Researcher: The target is a nuclear transport factor 2 family protein from Dyella, with this sequence: MKLRTLVLATALMGCLANACYAAEQDAHVMEPVHRFFDALGRQDRNDMLAVVAPAIDITSVQKNALHRLSIEKLADAIAAHRGGAIAEHIDDPVVHVDHDLAVVWAPYKFTIDGRVDHCGTDVLTLGKIKGRWLIIGISDNERKEPCQ

The starting minibinder is: GEEIVEELKKAVKKDNFAKIGEIYRFLLEQQELGGKGELSPEELKKVAKKVAKIFAEKLKKDPDSEFLYMFFFKGLGKILTEEDQEEILKEVS

Here is the predicted structure of the unmutated complex.
């Protein structure tokens, strides 16, 4: 076996291992995010709160102002909704991880009965606490423009 | 009719979403019954318009919960037409 061939094969294996590790990290961070939005579509208050740190607020940027809503109020209102099937669809999220801290940039479409009601971006902050990733912050905006 | 509207006003004032959900369920059930329930189609539409107006007034007065009460307002599209809903939003603005 030629020395150049062995060195190139070893370098390629190292690059593949790093890519697998990064993809696994991203998947672990995205698991509670997916669970949160799945629970929202099922209108399941307890499952929504199960992946969120206690007593966080959602901060929304809208109409040149900040709006704050407790996560518990959001979960209660979602559970009370009767006006059609709801879902928040995440499109091509971007994940950055630094050990026990992560941020997710998640473009979204919100649908009612399969029709787009609005779109925007969710920015989720996560922390790894006692071996589990939890959502520790949510910020968003809302747009009525076509979601492309 | 009026008893339902007064119960909703109290529930919205306190952000009592469990009670709001109960009133919603009742109204949607009346819609499915097609006039064979406690409310005629005409009574149901009148009640739904009053409920929609209460949501519209709340979302205007409380910007922090605007998207929640817009969400409840839009849910009445199962009973009201888009034209009815647009008129109500105009009246409150």
């Amino acid at each position: 076996m030629k020395l150049r061939t062995l060195v190139l094969a070893t370098a390629l294996m190292g690059c593949l291992a790093n890519a697998c590790y990064a993809a696994e990290q991203d998947a672990h961070v995205m698991e509670p995010v997916h669970r949160f939005f799945d629970a929202l579509g099922r209108q399941d208050r307890n499952d929504m709160l199960a992946v969120v740190a206690p007593a966080i607020d959602i901060t929304s940027v809208q109409k040149n102002a900040l709006h704050r809503l407790s996560i518990e109020k959001l979960a209660d209102a979602i559970a009370a909704h009767r006006g059609g099937a709801i879902a928040e669809h995440i499109d091509d999220p971007v994940v950055h991880v630094d050990h026990d801290l992560a941020v997710v940039w998640a473009p979204y479409k919100f649908t009612i009965d399969g029709r787009v009601d609005h779109c925007g971006t969710d920015v989720l902050t996560l922390g790894k606490i006692k071996g589990r990733w939890l959502i520790i912050g949510i910020s968003d905006n809302e747009r009525k423009e076509p979601c492309q | 009719g009026e008893e339902i509207v007064e119960e909703l006003k109290k529930a919205v004032k306190k952000d009592n979403f469990a009670k709001i959900g109960e009133i919603y369920r009742f109204l949607l059930e009346q819609q499915e019954l097609g006039g064979k329930g406690e409310l005629s189609p005409e009574e149901l539409k009148k009640v739904a318009k009053k409920v929609a107006k209460i949501f519209a007034e709340k979302l205007k007065k409380d910007p922090d919960s605007e998207f929640l009460y817009m969400f409840f307002f839009k849910g009445l599209g199962k009973i009201l037409t888009e034209e009815d809903q647009e008129e109500i939003l105009k009246e409150v603005s």

Modeller: All structures and binding effects here are computed predictions that experiments would have to confirm.

Researcher: In the binder's fourth helix, F71 rests against the target's I78, H81, I86 and F110. What does F71→L do?

Modeller: It is expected to reduce affinity sharply, so F71 stays. The variant has no reliable binding position. In this design, the smaller leucine may supply too little contact to hold the interface together.

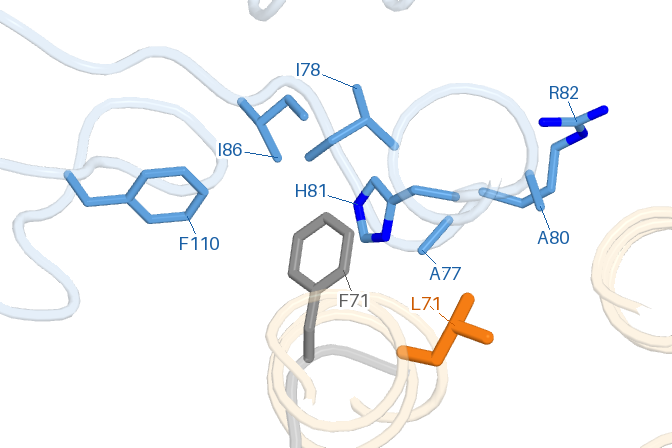
F71→L overlaid on the earlier pose, with the old side chain gray, the new one orange and target residues, including I78, H81, I86 and F110, blue. In every panel, a dashed line is a polar contact in that particular model; some don't hold up in repeat predictions, and the text doesn't count them.

Researcher: F17, in the binder's second helix, lies against target residues K73, D76 and A77. What about F17→Q?

Modeller: A large loss of affinity is predicted, and the binder cannot be placed with confidence. Polar glutamine is probably a poor substitute for a flat, nonpolar ring against that target helix.

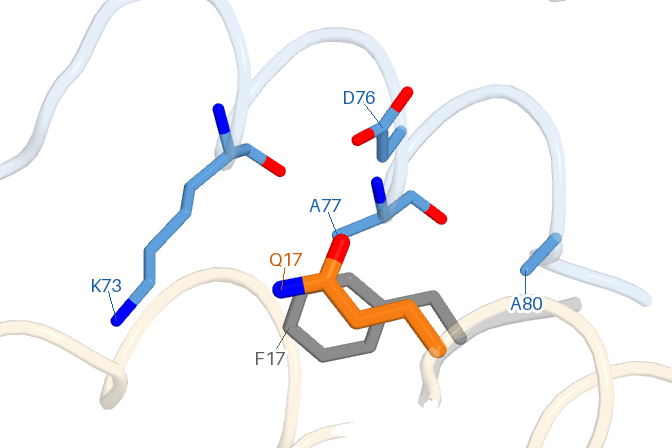
F17→Q overlaid on the earlier pose, beside target K73, D76, A77 and A80.

Researcher: The binder's K74, in helix 4, touches target D117 and forms a salt bridge with it. How does K74→M fare?

Modeller: Expected affinity falls steeply, with no dependable pose. Methionine has similar reach but no charge, which suggests that the pairing with aspartate matters.

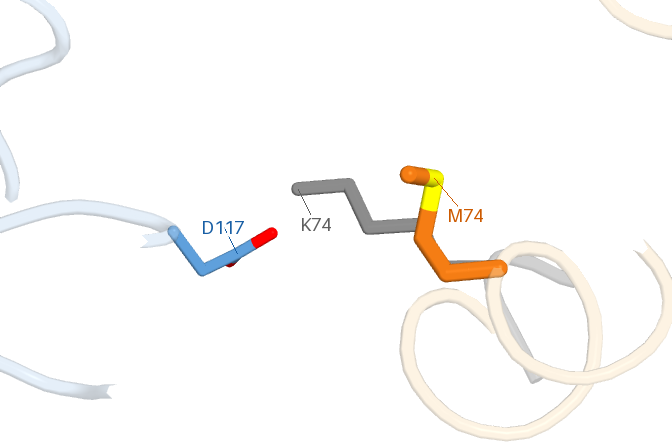
K74→M overlaid on the earlier pose, near target D117.

Researcher: On the same binder helix, F72 covers the target's A77 and A80. What happens with F72→Y?

Modeller: That swap is expected to reduce affinity greatly. The new contacts are uncertain, but the added hydroxyl may be costly to bury against alanine side chains, which cannot hydrogen-bond to it.

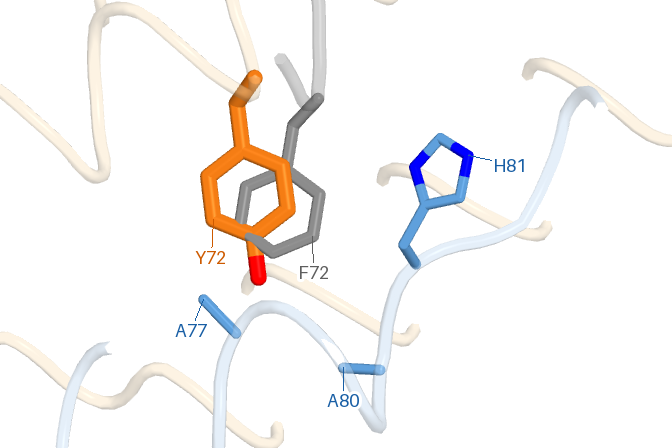
F72→Y with target A77, A80 and H81.

Researcher: Binder A18, in helix 2, has no consistent contact with the target. And A18→D?

Modeller: Predicted affinity is far lower, and no convincing pose emerges. Contacts don't explain this, though aspartate might unsettle the binder's own helix.

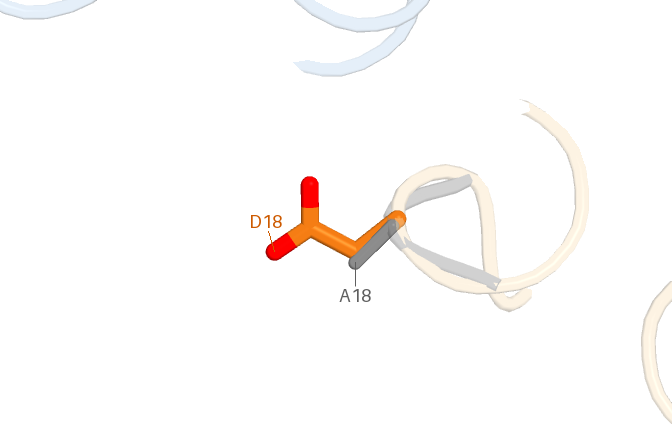
A18→D overlaid on the earlier pose, with no target residue close enough to draw.

Researcher: P63, in a binder loop, makes a backbone hydrogen bond to target H67. What comes of P63→T?

Modeller: It is expected to weaken binding considerably, so the starting sequence remains the best design so far. The variant's placement is unresolved. Proline's rigidity may help hold the loop against the target strand.

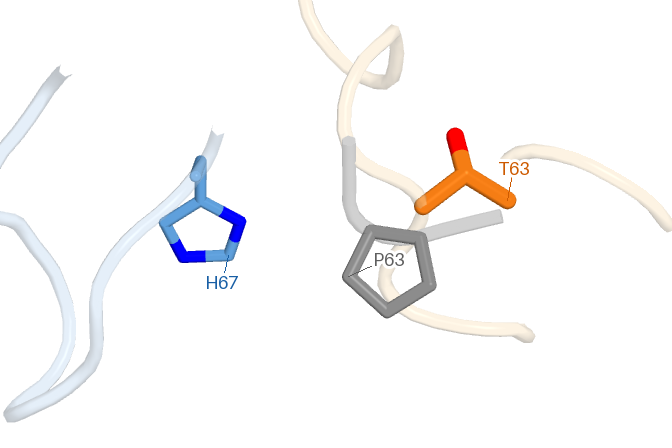
P63→T next to target H67.

Researcher: Y24, in binder helix 2, leans on target R82. What does Y24→L give?

Modeller: This swap is expected to enhance affinity, and it is carried forward. Leucine still meets R82, while the binder's R25 gains contact with R82 and its L28 with target G83. A smaller side chain may let the helix settle closer to that target loop.

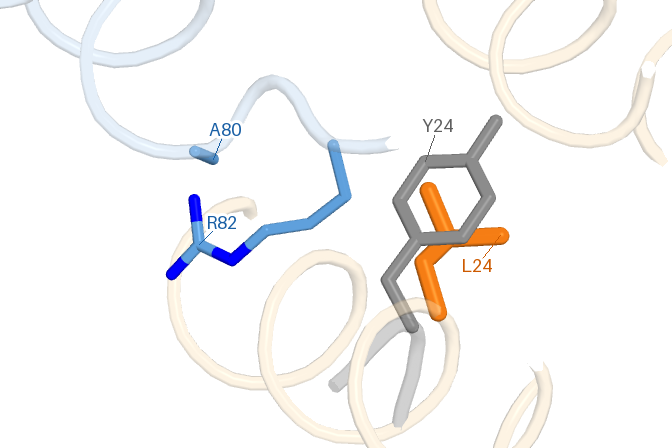
Y24→L with target A80 and R82.

Researcher: With L24 in place, what if binder F17, against target K73, D76 and A77, undergoes F17→I?

Modeller: The prediction is a large drop in affinity, so F17 is retained. Isoleucine reaches K73 and D76 but misses A77. Elsewhere, binder L24, L28 and L68 lose contact with target R82, G83 and L74, respectively. The shorter, branched side chain seems to alter how the binder sits.

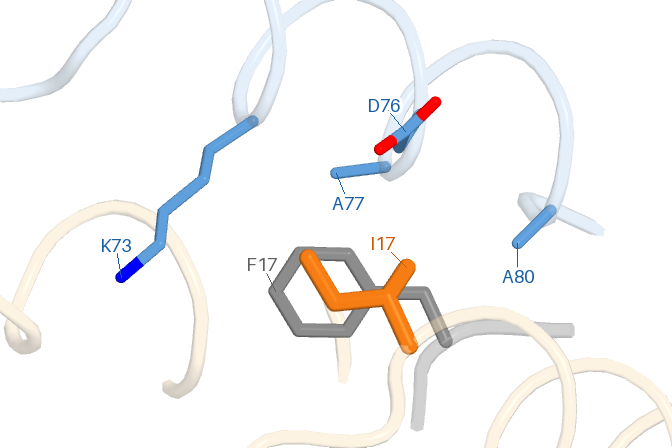
F17→I beside target K73, D76, A77 and A80.

Researcher: The binder's loop residue D15 forms a salt bridge with target K73. How about D15→F?

Modeller: Affinity is expected to suffer badly, and D15 stays. No trustworthy pose is found. Phenylalanine cannot pair with lysine's charge as aspartate does, so the lost salt bridge is a plausible cause.

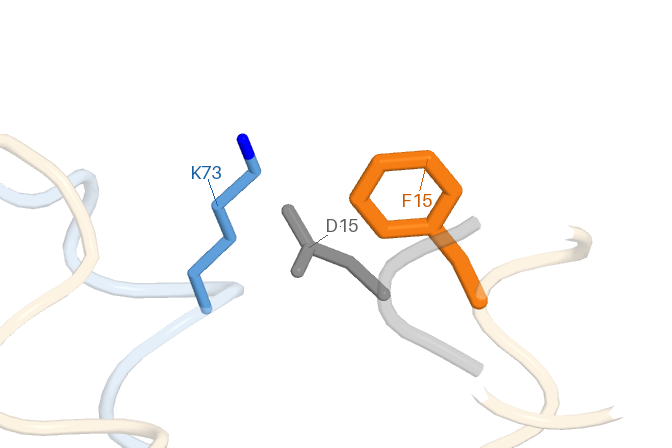
D15→F near target K73.

Researcher: S65, in the loop before binder helix 4, has no lasting target contact. What does S65→E do?

Modeller: Enhanced affinity is expected, making this the best design so far, with both L24 and E65. The glutamate forms a salt bridge with target K73. That lysine probably benefits from a second acidic partner alongside binder D15.

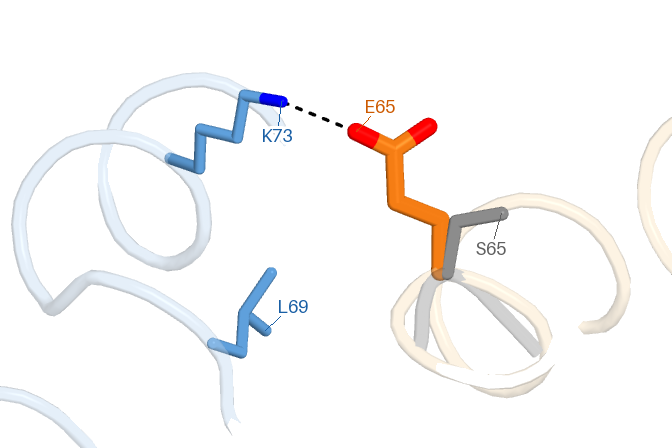
S65→E with target L69 and K73.

Researcher: Back at binder F17 and its target partners K73, D76 and A77, what is the effect of F17→W?

Modeller: It is expected to reduce affinity substantially and is not kept. Of those partners, tryptophan holds only D76. Its double ring may be too bulky to lie where phenylalanine does.

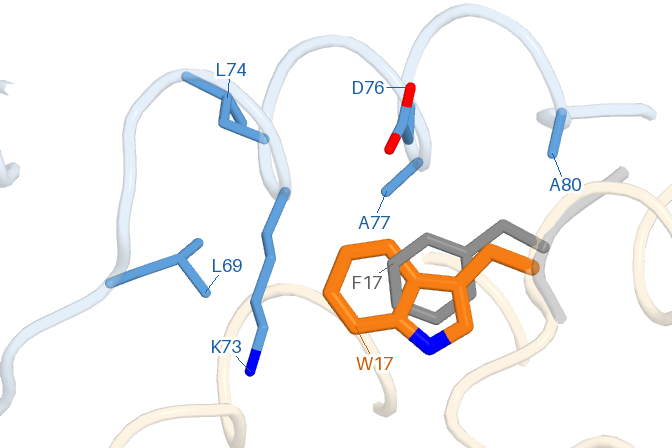
F17→W among target residues including K73, D76 and A77.

Researcher: Binder E65 now pairs with target K73. What follows from E65→L?

Modeller: Predicted affinity goes down, so E65 remains. Leucine only grazes target L69 and K73, and the salt bridge from binder D15 to K73 disappears too. Charge appears more useful here than nonpolar bulk, which also fits glutamate's advantage over serine.

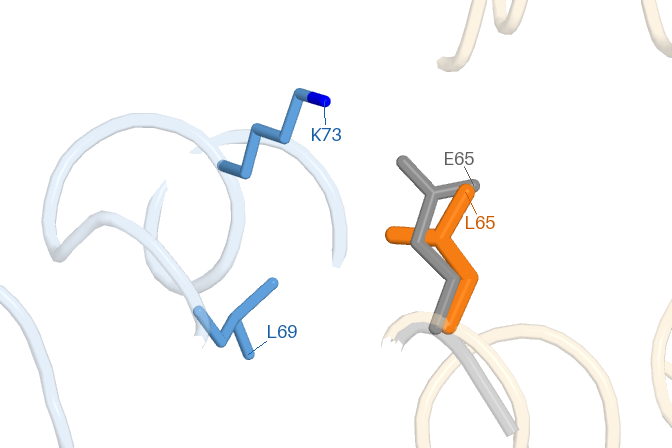
E65→L beside target L69 and K73.

Researcher: G75, in binder helix 4, just brushes the target's R82 and G83. What about G75→P?

Modeller: Affinity is expected to be essentially unchanged, and the best design so far keeps glycine. Proline makes contact with R82, but binder K74 loses its close packing against target D117. The gain and loss may cancel.

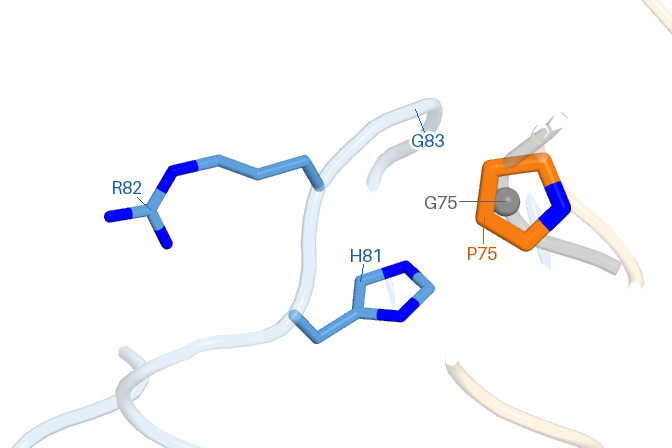
G75→P with target H81, R82 and G83.

Researcher: How does F17→Y compare, where the binder's ring meets target K73, D76 and A77?

Modeller: Reduced affinity is expected, though the loss is milder than with the other swaps there, and F17 stays. Tyrosine keeps those contacts, but binder D15 loses its salt bridge to K73, and binder D64 no longer presses against target R68. The ring shape probably suits the site, while the hydroxyl may shift nearby interactions.

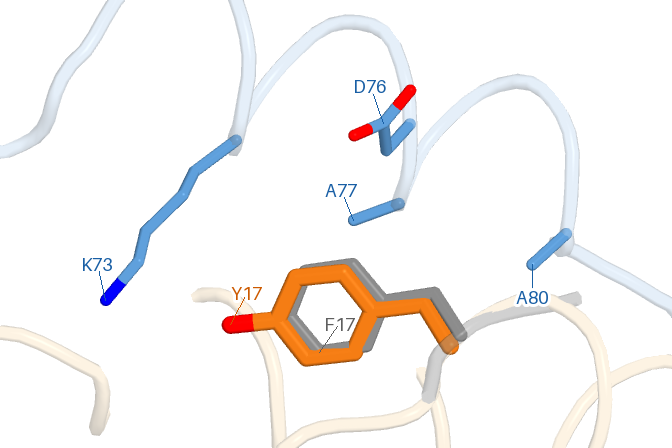
F17→Y against target K73, D76, A77 and A80.

Researcher: Binder F71 still touches target I78, H81, I86 and F110. What does F71→L do in the design carrying L24 and E65?

Modeller: Here it is expected to enhance affinity greatly, and it is kept. Leucine gives up I78 but holds H81, I86 and F110. The binder's F67 now meets F110 as well, its P63 rests against target H67, and its D64 hydrogen-bonds to H67.

The same swap is predicted to be very damaging in the starting design. Perhaps L24 and E65 steady the interface enough for a smaller residue at 71 to let its neighbours move in, though it is unclear whether one or both are needed.

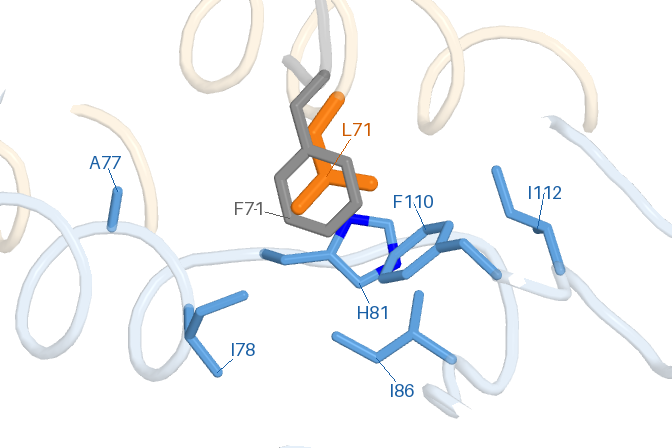
F71→L among target residues including I78, H81, I86 and F110.

Researcher: Which design ranks best overall?

Modeller: The one combining Y24→L, S65→E and F71→L, which has a confidently modelled interface and far higher predicted affinity than the start: GEEIVEELKKAVKKDNFAKIGEILRFLLEQQELGGKGELSPEELKKVAKKVAKIFAEKLKKDPDEEFLYMLFFKGLGKILTEEDQEEILKEVS

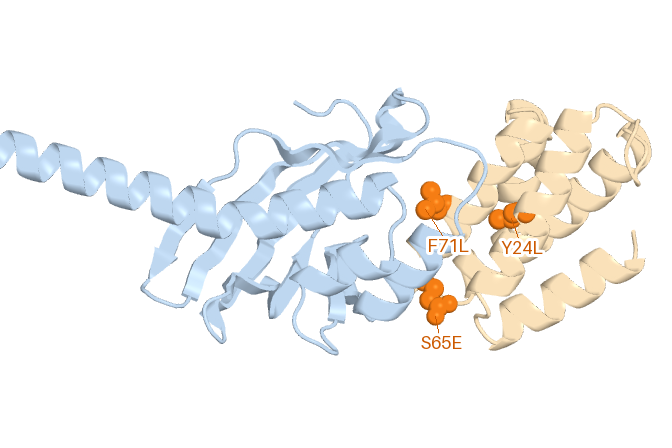
The final complex, with the target pale blue, the binder pale orange and the side chains that differ from the start as orange spheres.

Researcher: What does this target want from a binder?

Modeller: The predictions favor a nonpolar face on binder helix 4, where F67, L68, L71 and F72 together cover target residues including L69, L74, A77, H81, I86 and F110. Leucine is preferred at 71 in the design with L24 and E65, and phenylalanine in the one with neither. On helix 2, they favor phenylalanine at 17 against the target helix and leucine at 24 against target R82.

Around these, they favor complementary charges: binder D15 and E65 for target K73, and binder K74 for target D117. Binder K78 also pairs with target D113, although no variant tests it. The binder loop carrying P63 and D64 holds the target strand at H67 and R68.

They argue against replacing the charges at binder positions 15, 65 and 74 with nonpolar groups, adding a hydroxyl at 17 or 72, and putting a smaller or bulkier residue at 17. Aspartate at 18 and threonine at 63 are also disfavored.